Designing an antibody Fv against an archaeal MJ1316 domain

The target is an archaeal MJ1316 RNA cyclic group end recognition domain-containing protein, or possibly one domain of it: MISCLNILNRIRHDKNLNKEEYLIYYLDNIDKRLIEIKFNEVKEISKNFISLEDKEIPIHRIKEIRRKEELIWKR

The starting binder is an antibody Fv, with heavy-chain and light-chain variable domains: VH: QVQLQESGPGLVKPSQTLSLSCTVSGGSSPDSVYSYSWIRQYPGKGLEWIGYILNNGYTNYNPSLKSRITISQHTSENQFSLKLNSVTVADTAVYYCARKVLDISTGTYSEIWGQGTMVTVSS VL: QSVLTQPPSASGSPGQSVTISCTGTSSDFRPGAYFSWYQHHPGKAPKLIISENNKRQSGVPDRFSGSKSGNTASLTVSGLQAEDEAEYYCSSIGIGFTTVFGGGTKLTVL

This is the structural model for those sequences.
């Protein structure tokens, strides 16, 4: 069974992958809605967080990973 | 080299539960797989999507069948299953399983289907 | 539930080209919609031949091509050969990440 972190790390380390095709959706606890992040916006991936240019997102708030229109992981 | 094989009873009585298994064999790594699907084809007609299960256990079902479907993954046995409750003659079809693979290292998408198993619902 | 409409049959002579259409609503053909094509020889496993509108799958001859324009996805088979005789299905991702198939087209090589 592939974890959210495992998928994220596999996308990050692949030099041949078109990373702009991958979308991450996380839950905004204030607005209670999913926020889309393109994988290209991810600067770092740690055990508990992904880091963007201006904020960090806890991995447990990530709800979906898509490739284009296709769902490849959902919490 | 990867093969999918559907298995289950060829004949089921109306109102019973149809149970099918899909066994995956061959050299493909499970870590590349992201979903398993069930699809059926009515006699002399087209394909109908039943549902899928993602690698982490999340399921998605055809809304017209959702109340009767259960798809389960049995990772230790290299199997996944379909249960369809309360069958009628309208559920007579060839049932296919399929496996979707995304090779993240190449961005290559592939999809492999089994050869199908005929299920007849008849009293 | 979306309905993707295909002609029930199509035919052509060896060496000719045939185009199979897959038509839907503007909702089915929303921006970013992706269509797939399957080839099914009776008695065998269906085979994905085109994904993402025009991306040919590994092992599929380059005489198979896909395109999308307006509310229509199209599969073109050029240089027809006897083994191309099969059923062809278009498919898309519907609302809620569901899968929708067209009704299928039986291609006959004359």
């Amino acid at each position: 069974m592939i974890s959210c972190l495992n998928i994220l790390n596999r996308i990050r380390h692949d030099k041949n992958l078109n990373k702009e095709e991958y979308l991450i959706y996380y839950l905004d606890n204030i607005d209670k809605r999913l926020i889309e992040i393109k994988f290209n916006e991810v600067k770092e991936i740690s055990k508990n967080f992904i880091s963007l240019e201006d904020k960090e997102i806890p991995i447990h708030r990530i709800k979906e990973i898509r490739r284009k229109e296709e769902l490849i992981w959902k919490r | 080299q990867v093969q999918l094989q559907e298995s289950g009873p060829g004949l089921v009585k109306p109102s019973q539960t149809l149970s099918l298994s899909c066994t995956v064999s061959g050299g493909s790594s499970p870590d590349s797989v992201y979903s398993y699907s069930w699809i059926r084809q009515y006699p002399g007609k087209g394909l109908e999507w039943i549902g899928y299960i993602l690698n982490n256990g999340y399921t998605n079902y055809n809304p017209s069948l959702k109340s009767r479907i259960t798809i389960s993954q049995h990772t230790s046995e290299n199997q996944f299953s379909l249960k369809l409750n309360s069958v009628t003659v309208a559920d007579t079809a060839v049932y296919y399983c399929a496996r979707k693979v995304l090779d993240i290292s190449t961005g290559t998408y592939s999809e492999i289907w089994g050869q199908g198993t005929m299920v007849t619902v008849s009293s | 539930q979306s309905v993707l409409t295909q002609p029930p049959s199509a035919s052509g002579s060896p060496g000719q080209s045939v185009t199979i259409s897959c038509t839907g609503t503007s909702s089915d053909f929303r921006p970013g919609a992706y269509f797939s094509w399957y080839q099914h020889h009776p008695g065998k496993a269906p085979k994905l031949i085109i994904s993402e509108n025009n991306k040919r799958q590994s092992g599929v001859p380059d005489r198979f091509s896909g395109s999308k324009s307006g509310n229509t996805a199209s599969l073109t088979v050029s240089g027809l050969q006897a083994e191309d005789e099969a059923e062809y299905y278009c498919s898309s991702i519907g609302i809620g990440f569901t899968t929708v198939f067209g009704g299928g087209t039986k291609l006959t090589v004359l």

Residues are numbered sequentially along each chain, not by an antibody scheme. Every structure and outcome here comes from computation, with nothing measured at the bench.

The site includes a stretch of target strands and loop where charged Arg66, Arg67, Lys68, Glu69 and Glu70 lead into hydrophobic Leu71, Ile72 and Trp73. It also takes in the target's N-terminus, helical Ile7 and Arg10, and the region from Asp14 to Tyr22. Each mutant is built on and compared with the reference, the best design so far.

What is the verdict on heavy-chain Tyr34 to Gln: tighter, looser or the same binding? About the same, by prediction. In CDR-H1, the tyrosine hydrogen bonds to target Glu70 and rests against Glu70 and Ile72. Glutamine keeps the bond and the Ile72 contact, which seems to be enough in this setting. The starting design remains the reference.

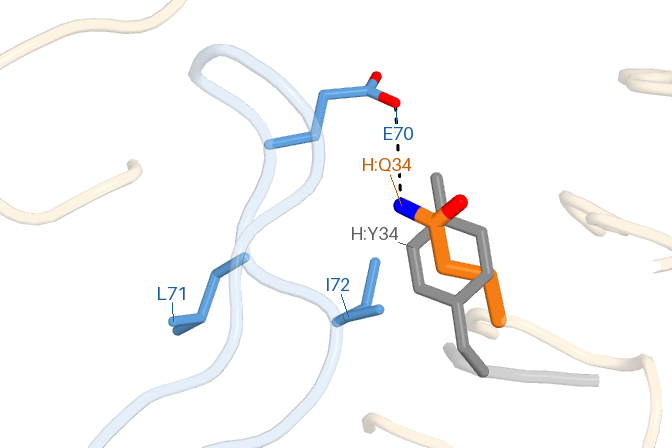
Heavy-chain Tyr34 (gray) to Gln (orange), with target Glu70, Leu71 and Ile72 in blue. Dashes in these pictures mark polar contacts in a single prediction; the text counts only contacts that most of the models share.

Would you expect heavy-chain Tyr52 to Leu with heavy-chain Asn55 to Arg to destabilise the complex? No, predicted stability hardly moves. The tyrosine only grazes target Leu71, so little is lost when leucine makes no lasting contact, and arginine lies against target Ile2 as asparagine does. Neither CDR-H2 change is kept.

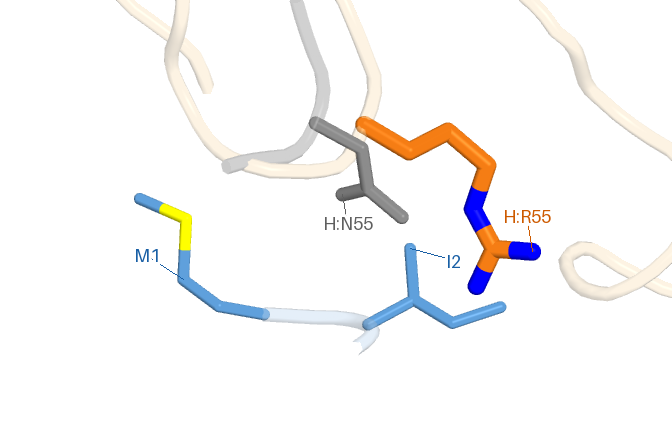
Heavy-chain Asn55 to Arg, with target Met1 and Ile2.

Does binding get worse or better with heavy-chain Ser32 to Phe and light-chain Pro31 to Arg? Far better, the model predicts. The small CDR-H1 serine just reaches target Arg10, whereas phenylalanine settles against Ile7, Arg10 and Ile72. An aromatic ring suits these isoleucines and the hydrocarbon stem of arginine. The new light-chain arginine finds no steady partner, so the ring is the likelier cause, though the pairing leaves that unproven. CDR-H3 also trades contacts with target Ile11, Asp14 and Tyr22 for Asn16 and Leu17. Both changes enter the reference.

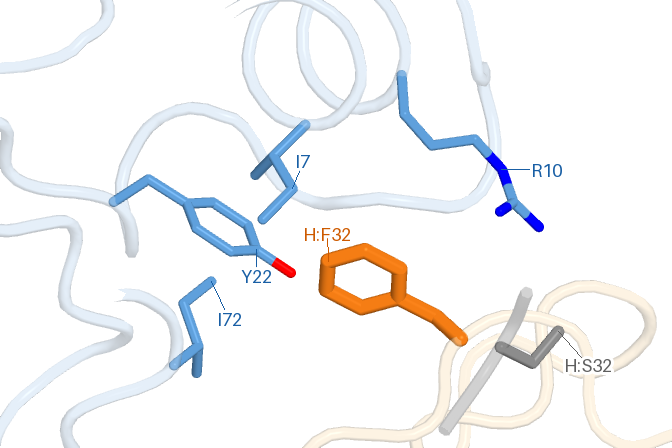
Heavy-chain Ser32 to Phe, with target Ile7, Arg10, Tyr22 and Ile72.

Can you make heavy-chain Gly107 to Asn without worrying about losing binding? Yes, binding is predicted to improve. This CDR-H3 glycine has no side chain and merely brushes target Asn16. Asparagine supplies an amide that hydrogen bonds to target Asn18, a plausible match for a polar loop. Nearby, heavy-chain Leu102 moves from target Leu17 to Arg67. This mutant becomes the reference.

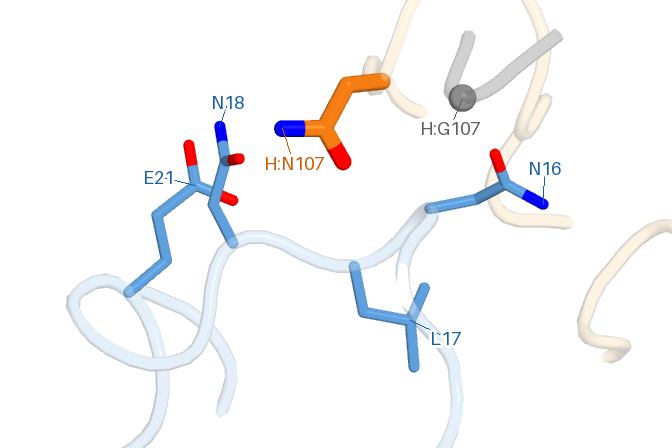
Heavy-chain Gly107 to Asn, with target Asn16, Leu17, Asn18 and Glu21.

How would you characterise heavy-chain Tyr34 to Gln on this reference? Unfavourable: predicted binding suffers. The ring now lies against target Arg67 as well as Glu70 and Ile72. Glutamine keeps the Ile72 contact and hydrogen bonds to Glu70 and the Leu71 backbone, but misses Arg67. The tyrosine's wider role may be why a previously harmless change now has a cost. Tyrosine stays.

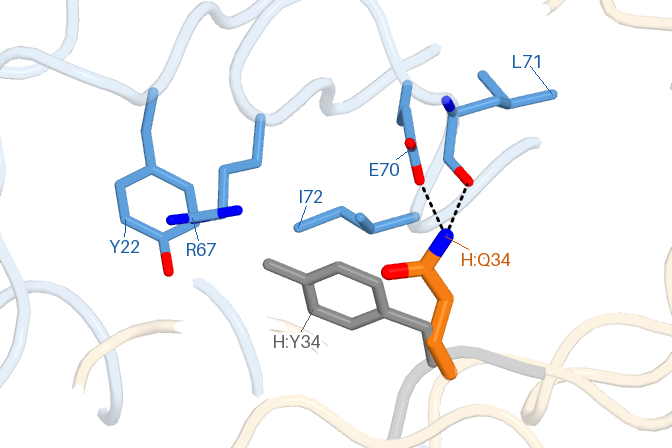
Heavy-chain Tyr34 to Gln, with target Tyr22, Arg67, Glu70, Leu71 and Ile72.

Does the heavy-chain Ser29 to Asp mutant bind less well than the reference? No, about as well in the model. Neither side chain at this CDR-H1 position holds a contact with the target, so the added negative charge has no evident partner. The reference is unchanged.

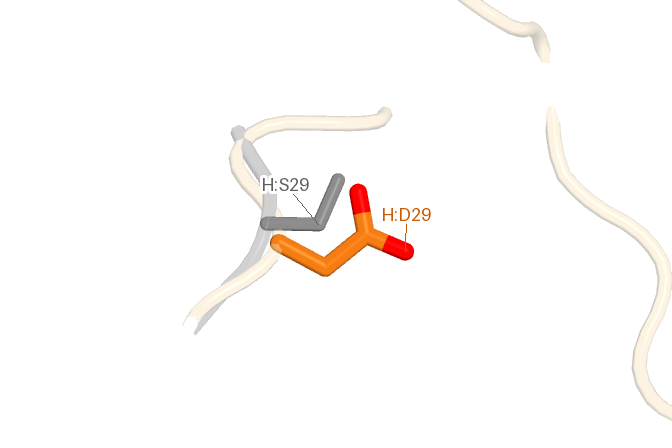
Heavy-chain Ser29 to Asp, with no target residue close enough to draw.

Tighter, looser or the same for heavy-chain Leu54 to Val? Far looser, by prediction. In CDR-H2, leucine sits against target Leu71 and Trp73. Valine is also hydrophobic, but it is shorter and branches nearer the backbone, so it may fail to reach them. That remains a guess, because the model cannot place the mutant reliably. Leucine is retained.

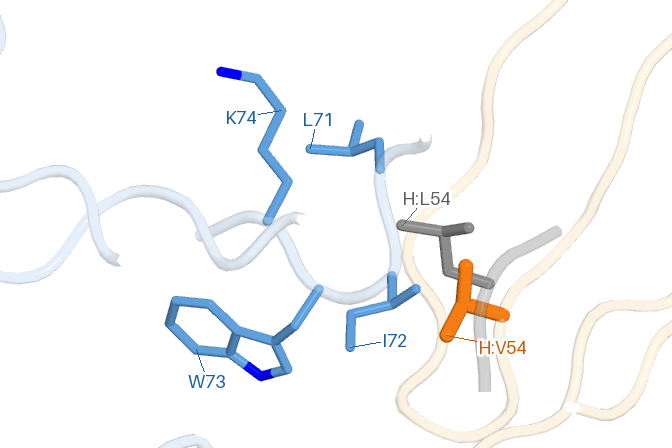
Heavy-chain Leu54 to Val, laid onto the reference pose, with target Leu71, Ile72, Trp73 and Lys74.

Would heavy-chain Leu54 to Arg with light-chain Arg31 to Lys destabilise the complex? Yes, severely, according to the prediction, and no trustworthy pose emerges. Arginine would bring a charge to the hydrophobic surface of target Leu71 and Trp73. The light-chain change is conservative and affects a residue that only skims target Glu69, so suspicion falls on losing the leucine. Both are discarded.

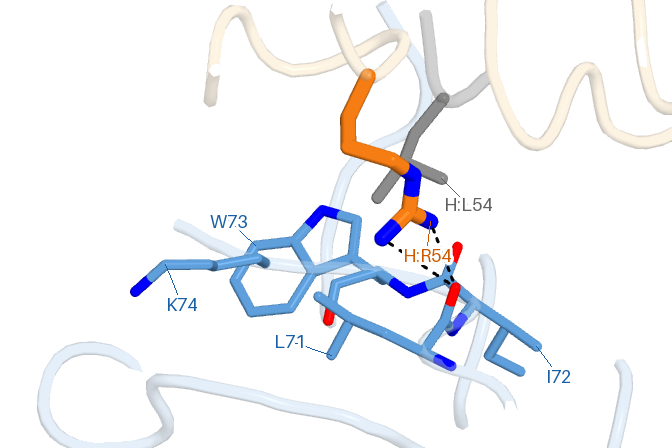
Heavy-chain Leu54 to Arg, with target Leu71, Ile72, Trp73 and Lys74.

Is binding worse or better with heavy-chain Asn55 to Tyr? Most likely neither, the model says. Tyrosine keeps the contact with target Ile2, extends to Ile7, Ile72 and Trp73, and hydrogen bonds to the Ile72 backbone. However, heavy-chain Leu54 comes away from target Trp73, so the gains may be offset by a neighbour's loss. The change is not carried forward.

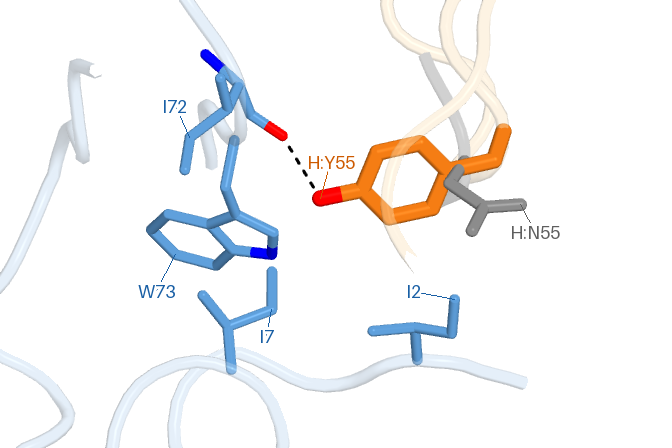
Heavy-chain Asn55 to Tyr, with target Ile2, Ile7, Ile72 and Trp73.

Could you order heavy-chain Asn56 to Arg without risking binding? No, binding is expected to drop. This CDR-H2 asparagine leans on target Trp73 and hydrogen bonds to the backbone of Lys74, while arginine makes no consistent contact. A short amide seems to fit a spacing that the long, charged side chain cannot use. Asparagine stays.

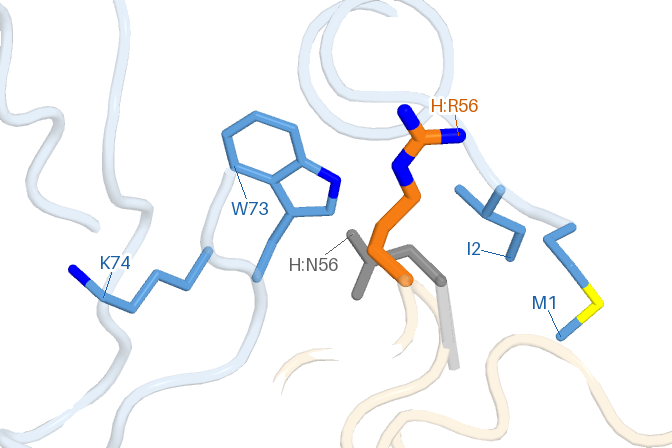
Heavy-chain Asn56 to Arg, with target Met1, Ile2, Trp73 and Lys74.

What is the effect of heavy-chain Asn107 to Thr? Unfavourable: modelled binding weakens. Threonine is polar but shorter, and the hydrogen bond to target Asn18 disappears. The pose also shifts toward contacts with the target's N-terminus, taking heavy-chain Leu54 off target Leu71 and Trp73 and heavy-chain Phe32 off target Arg10. The cost may therefore extend beyond the lost bond. The reference stands.

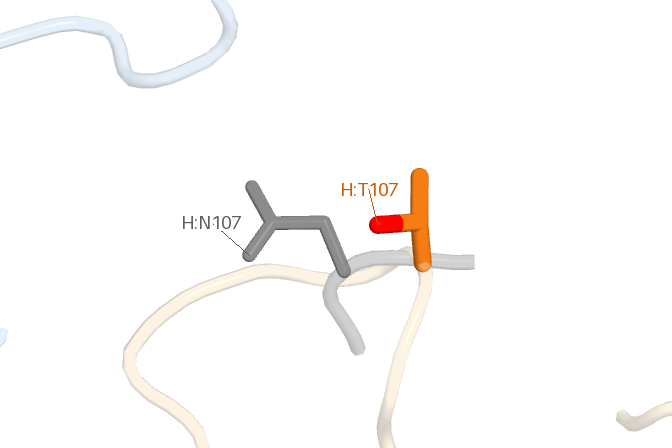
Heavy-chain Asn107 to Thr, with the old binder laid onto the new pose and no target residue near enough to draw.

Does the mutant with heavy-chain Leu54 to Lys and heavy-chain Leu102 to Pro bind less well than the reference? Yes, far less well in the prediction, which yields no dependable pose. Lysine would put a charge where leucine meets target Leu71 and Trp73. Proline replaces a leucine resting on target Arg67 and could distort CDR-H3. Either might be responsible, and neither is kept.

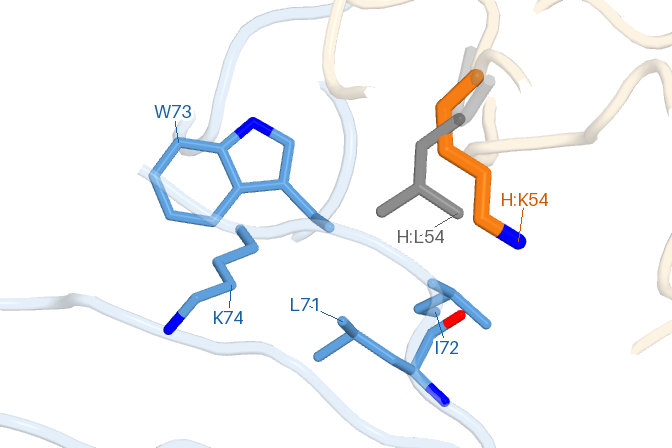
Heavy-chain Leu54 to Lys, laid onto the reference pose, with target Leu71, Ile72, Trp73 and Lys74.

What is your call on light-chain Gly32 to Tyr: tighter, looser or the same? Looser, as computed. The CDR-L1 glycine lightly touches target Glu69, and the much larger tyrosine finds no stable contact. Neighbouring light-chain Arg31 gains a salt bridge to target Glu69 but also approaches the like charge of target Arg66. The contacts offer no clear explanation, though the loop may need glycine's flexibility. Glycine stays.

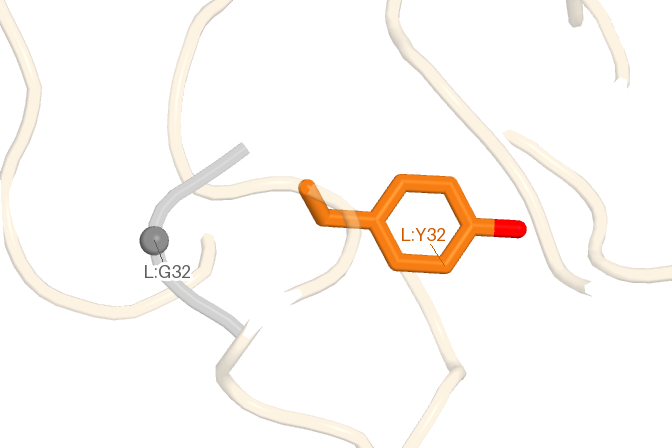
Light-chain Gly32 to Tyr, with the old binder laid onto the new pose and no target residue near enough to draw.

Would you expect heavy-chain Phe32 to Ser with light-chain Arg30 to Gly to destabilise the complex? Yes, it is predicted to be less stable. Serine gives up the ring's packing against target Ile7, Arg10 and Ile72 for a faint touch on Ile2. The light-chain arginine has no steady contact to lose here. This again points to the phenylalanine without isolating it. Both changes are dropped.

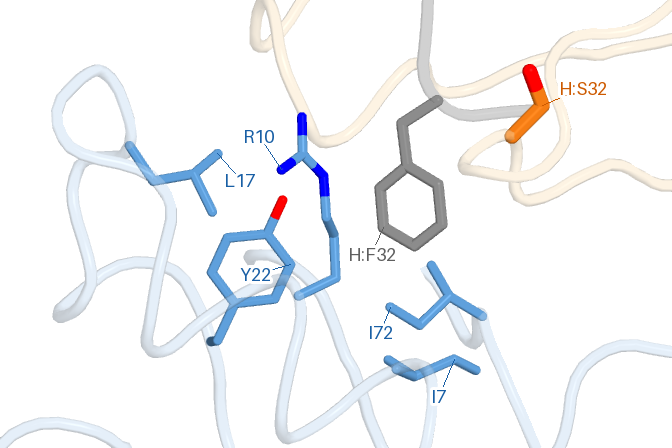
Heavy-chain Phe32 to Ser, with target Ile7, Arg10, Leu17, Tyr22 and Ile72.

Does heavy-chain Tyr36 to Asp make binding worse or better? Far better, by prediction. Neither residue has a steady target contact, so direct interactions do not explain it. Elsewhere, heavy-chain Asp31 gains a backbone hydrogen bond to target Arg10, heavy-chain Val33 meets target Ile7, and the backbones of heavy-chain Asn55 and target Ile2 bond to each other. Replacing the bulky ring may let CDR-H1 and CDR-H2 settle differently. This mutant becomes the reference.

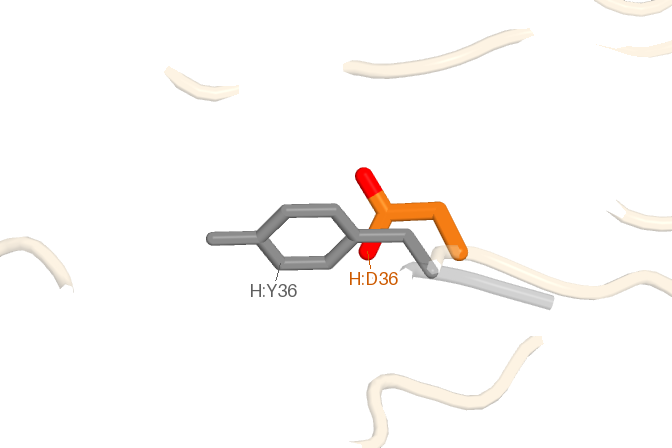
Heavy-chain Tyr36 to Asp, with no target residue close enough to draw.

Can heavy-chain Asp31 to Ser go in without a loss of binding? Yes, binding is expected to hold steady. Serine loses the salt bridge to target Arg10 but preserves the backbone hydrogen bond to it. The charge pair apparently adds little, as is common when water competes for both partners. The reference keeps its aspartate.

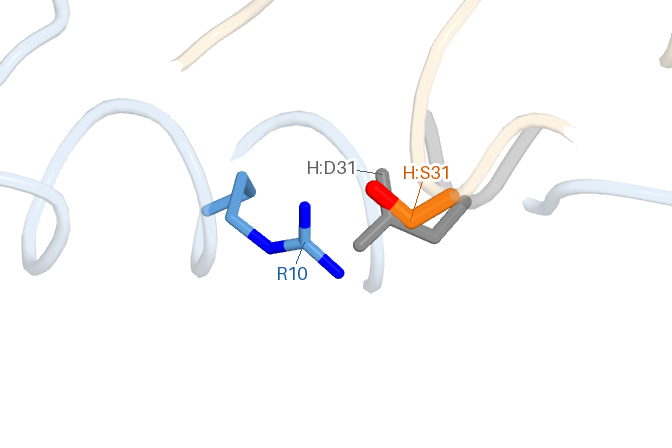
Heavy-chain Asp31 to Ser, with target Arg10.

How would you describe the effect of heavy-chain Gly57 to Leu with heavy-chain Tyr109 to His? Strongly unfavourable for predicted binding. The CDR-H3 tyrosine lies against target Arg67 and Glu70 and hydrogen bonds to Glu70, while the smaller histidine scarcely reaches either. Leucine gains no firm contact where glycine grazes target Met1, and it might strain CDR-H2. The blame cannot be divided, and both are rejected.

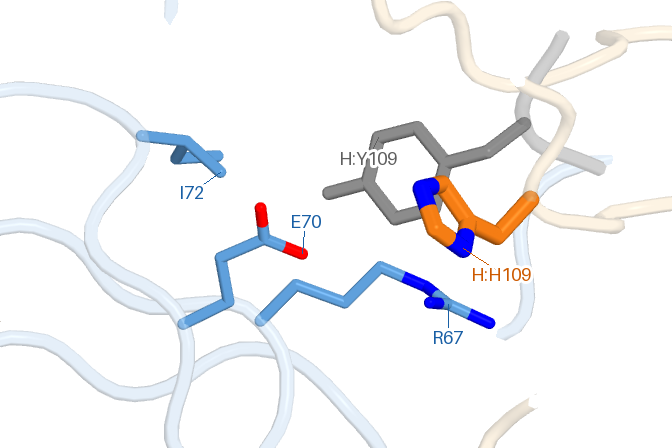
Heavy-chain Tyr109 to His, with target Arg67, Glu70 and Ile72.

Does the mutant with heavy-chain Tyr58 to Trp and heavy-chain Asn107 to Arg bind less well than the reference? Yes, far less well in the model. Tryptophan preserves the contacts with target Leu71 and Lys74. Arginine lies against target Asn16 and forfeits the asparagine's hydrogen bond, which now runs to target Glu21. Heavy-chain Asp31 and Val33 also lose their respective holds on target Arg10 and Ile7. Either larger side chain could be upsetting the fit, and neither is adopted.

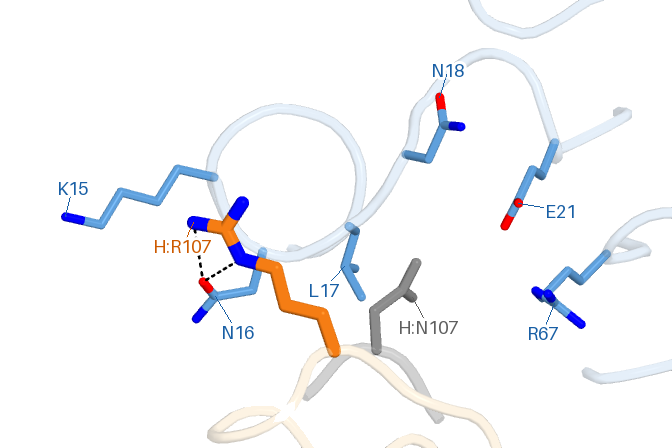
Heavy-chain Asn107 to Arg, with target residues including Asn16, Asn18, Glu21 and Arg67.

The best design overall carries heavy-chain Ser32 to Phe, Tyr36 to Asp and Gly107 to Asn, plus light-chain Pro31 to Arg. Its interface is modelled with confidence, and it is predicted to bind far better than the start.

Its sequence is: VH: QVQLQESGPGLVKPSQTLSLSCTVSGGSSPDFVYSDSWIRQYPGKGLEWIGYILNNGYTNYNPSLKSRITISQHTSENQFSLKLNSVTVADTAVYYCARKVLDISTNTYSEIWGQGTMVTVSS VL: QSVLTQPPSASGSPGQSVTISCTGTSSDFRRGAYFSWYQHHPGKAPKLIISENNKRQSGVPDRFSGSKSGNTASLTVSGLQAEDEAEYYCSSIGIGFTTVFGGGTKLTVL

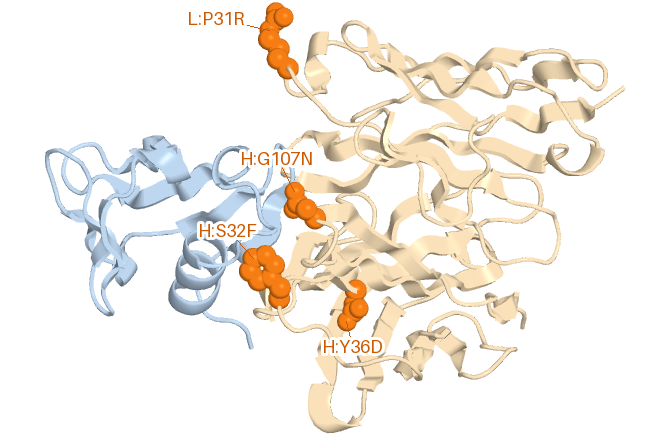
The final complex, with the target in pale blue, the binder in pale orange and side chains that differ from the start as orange spheres.

Against this target, the predictions favour hydrophobic cover for Ile7 and for Leu71, Ile72 and Trp73. That means leucine at heavy-chain 54, where even valine falls far short, and probably an aromatic ring at heavy-chain 32, supported by heavy-chain Val33 and Tyr58 and light-chain Phe97. Around this packing they favour polar groups of suitable reach: heavy-chain Asn56 for the target Lys74 backbone, and heavy-chain Asn107 for target Asn18 or Glu21.

Near target Arg67 and Glu70, they favour keeping tyrosine at heavy-chain 34 and probably at 109. Salt bridges from heavy-chain Lys100 to target Glu70, and from light-chain Glu52 to target Arg67 and Lys68, complete the modelled fit, though no mutant tests them. Aspartate is strongly preferred to tyrosine at heavy-chain 36, apparently for indirect reasons.

The predictions argue against replacing heavy-chain Leu54, against arginine at heavy-chain 56, against threonine and possibly arginine at heavy-chain 107, and against tyrosine in place of light-chain Gly32. Heavy-chain 29, 31, 52 and 55 tolerate the changes tried but gain nothing from them, even when the new side chain touches more of the target.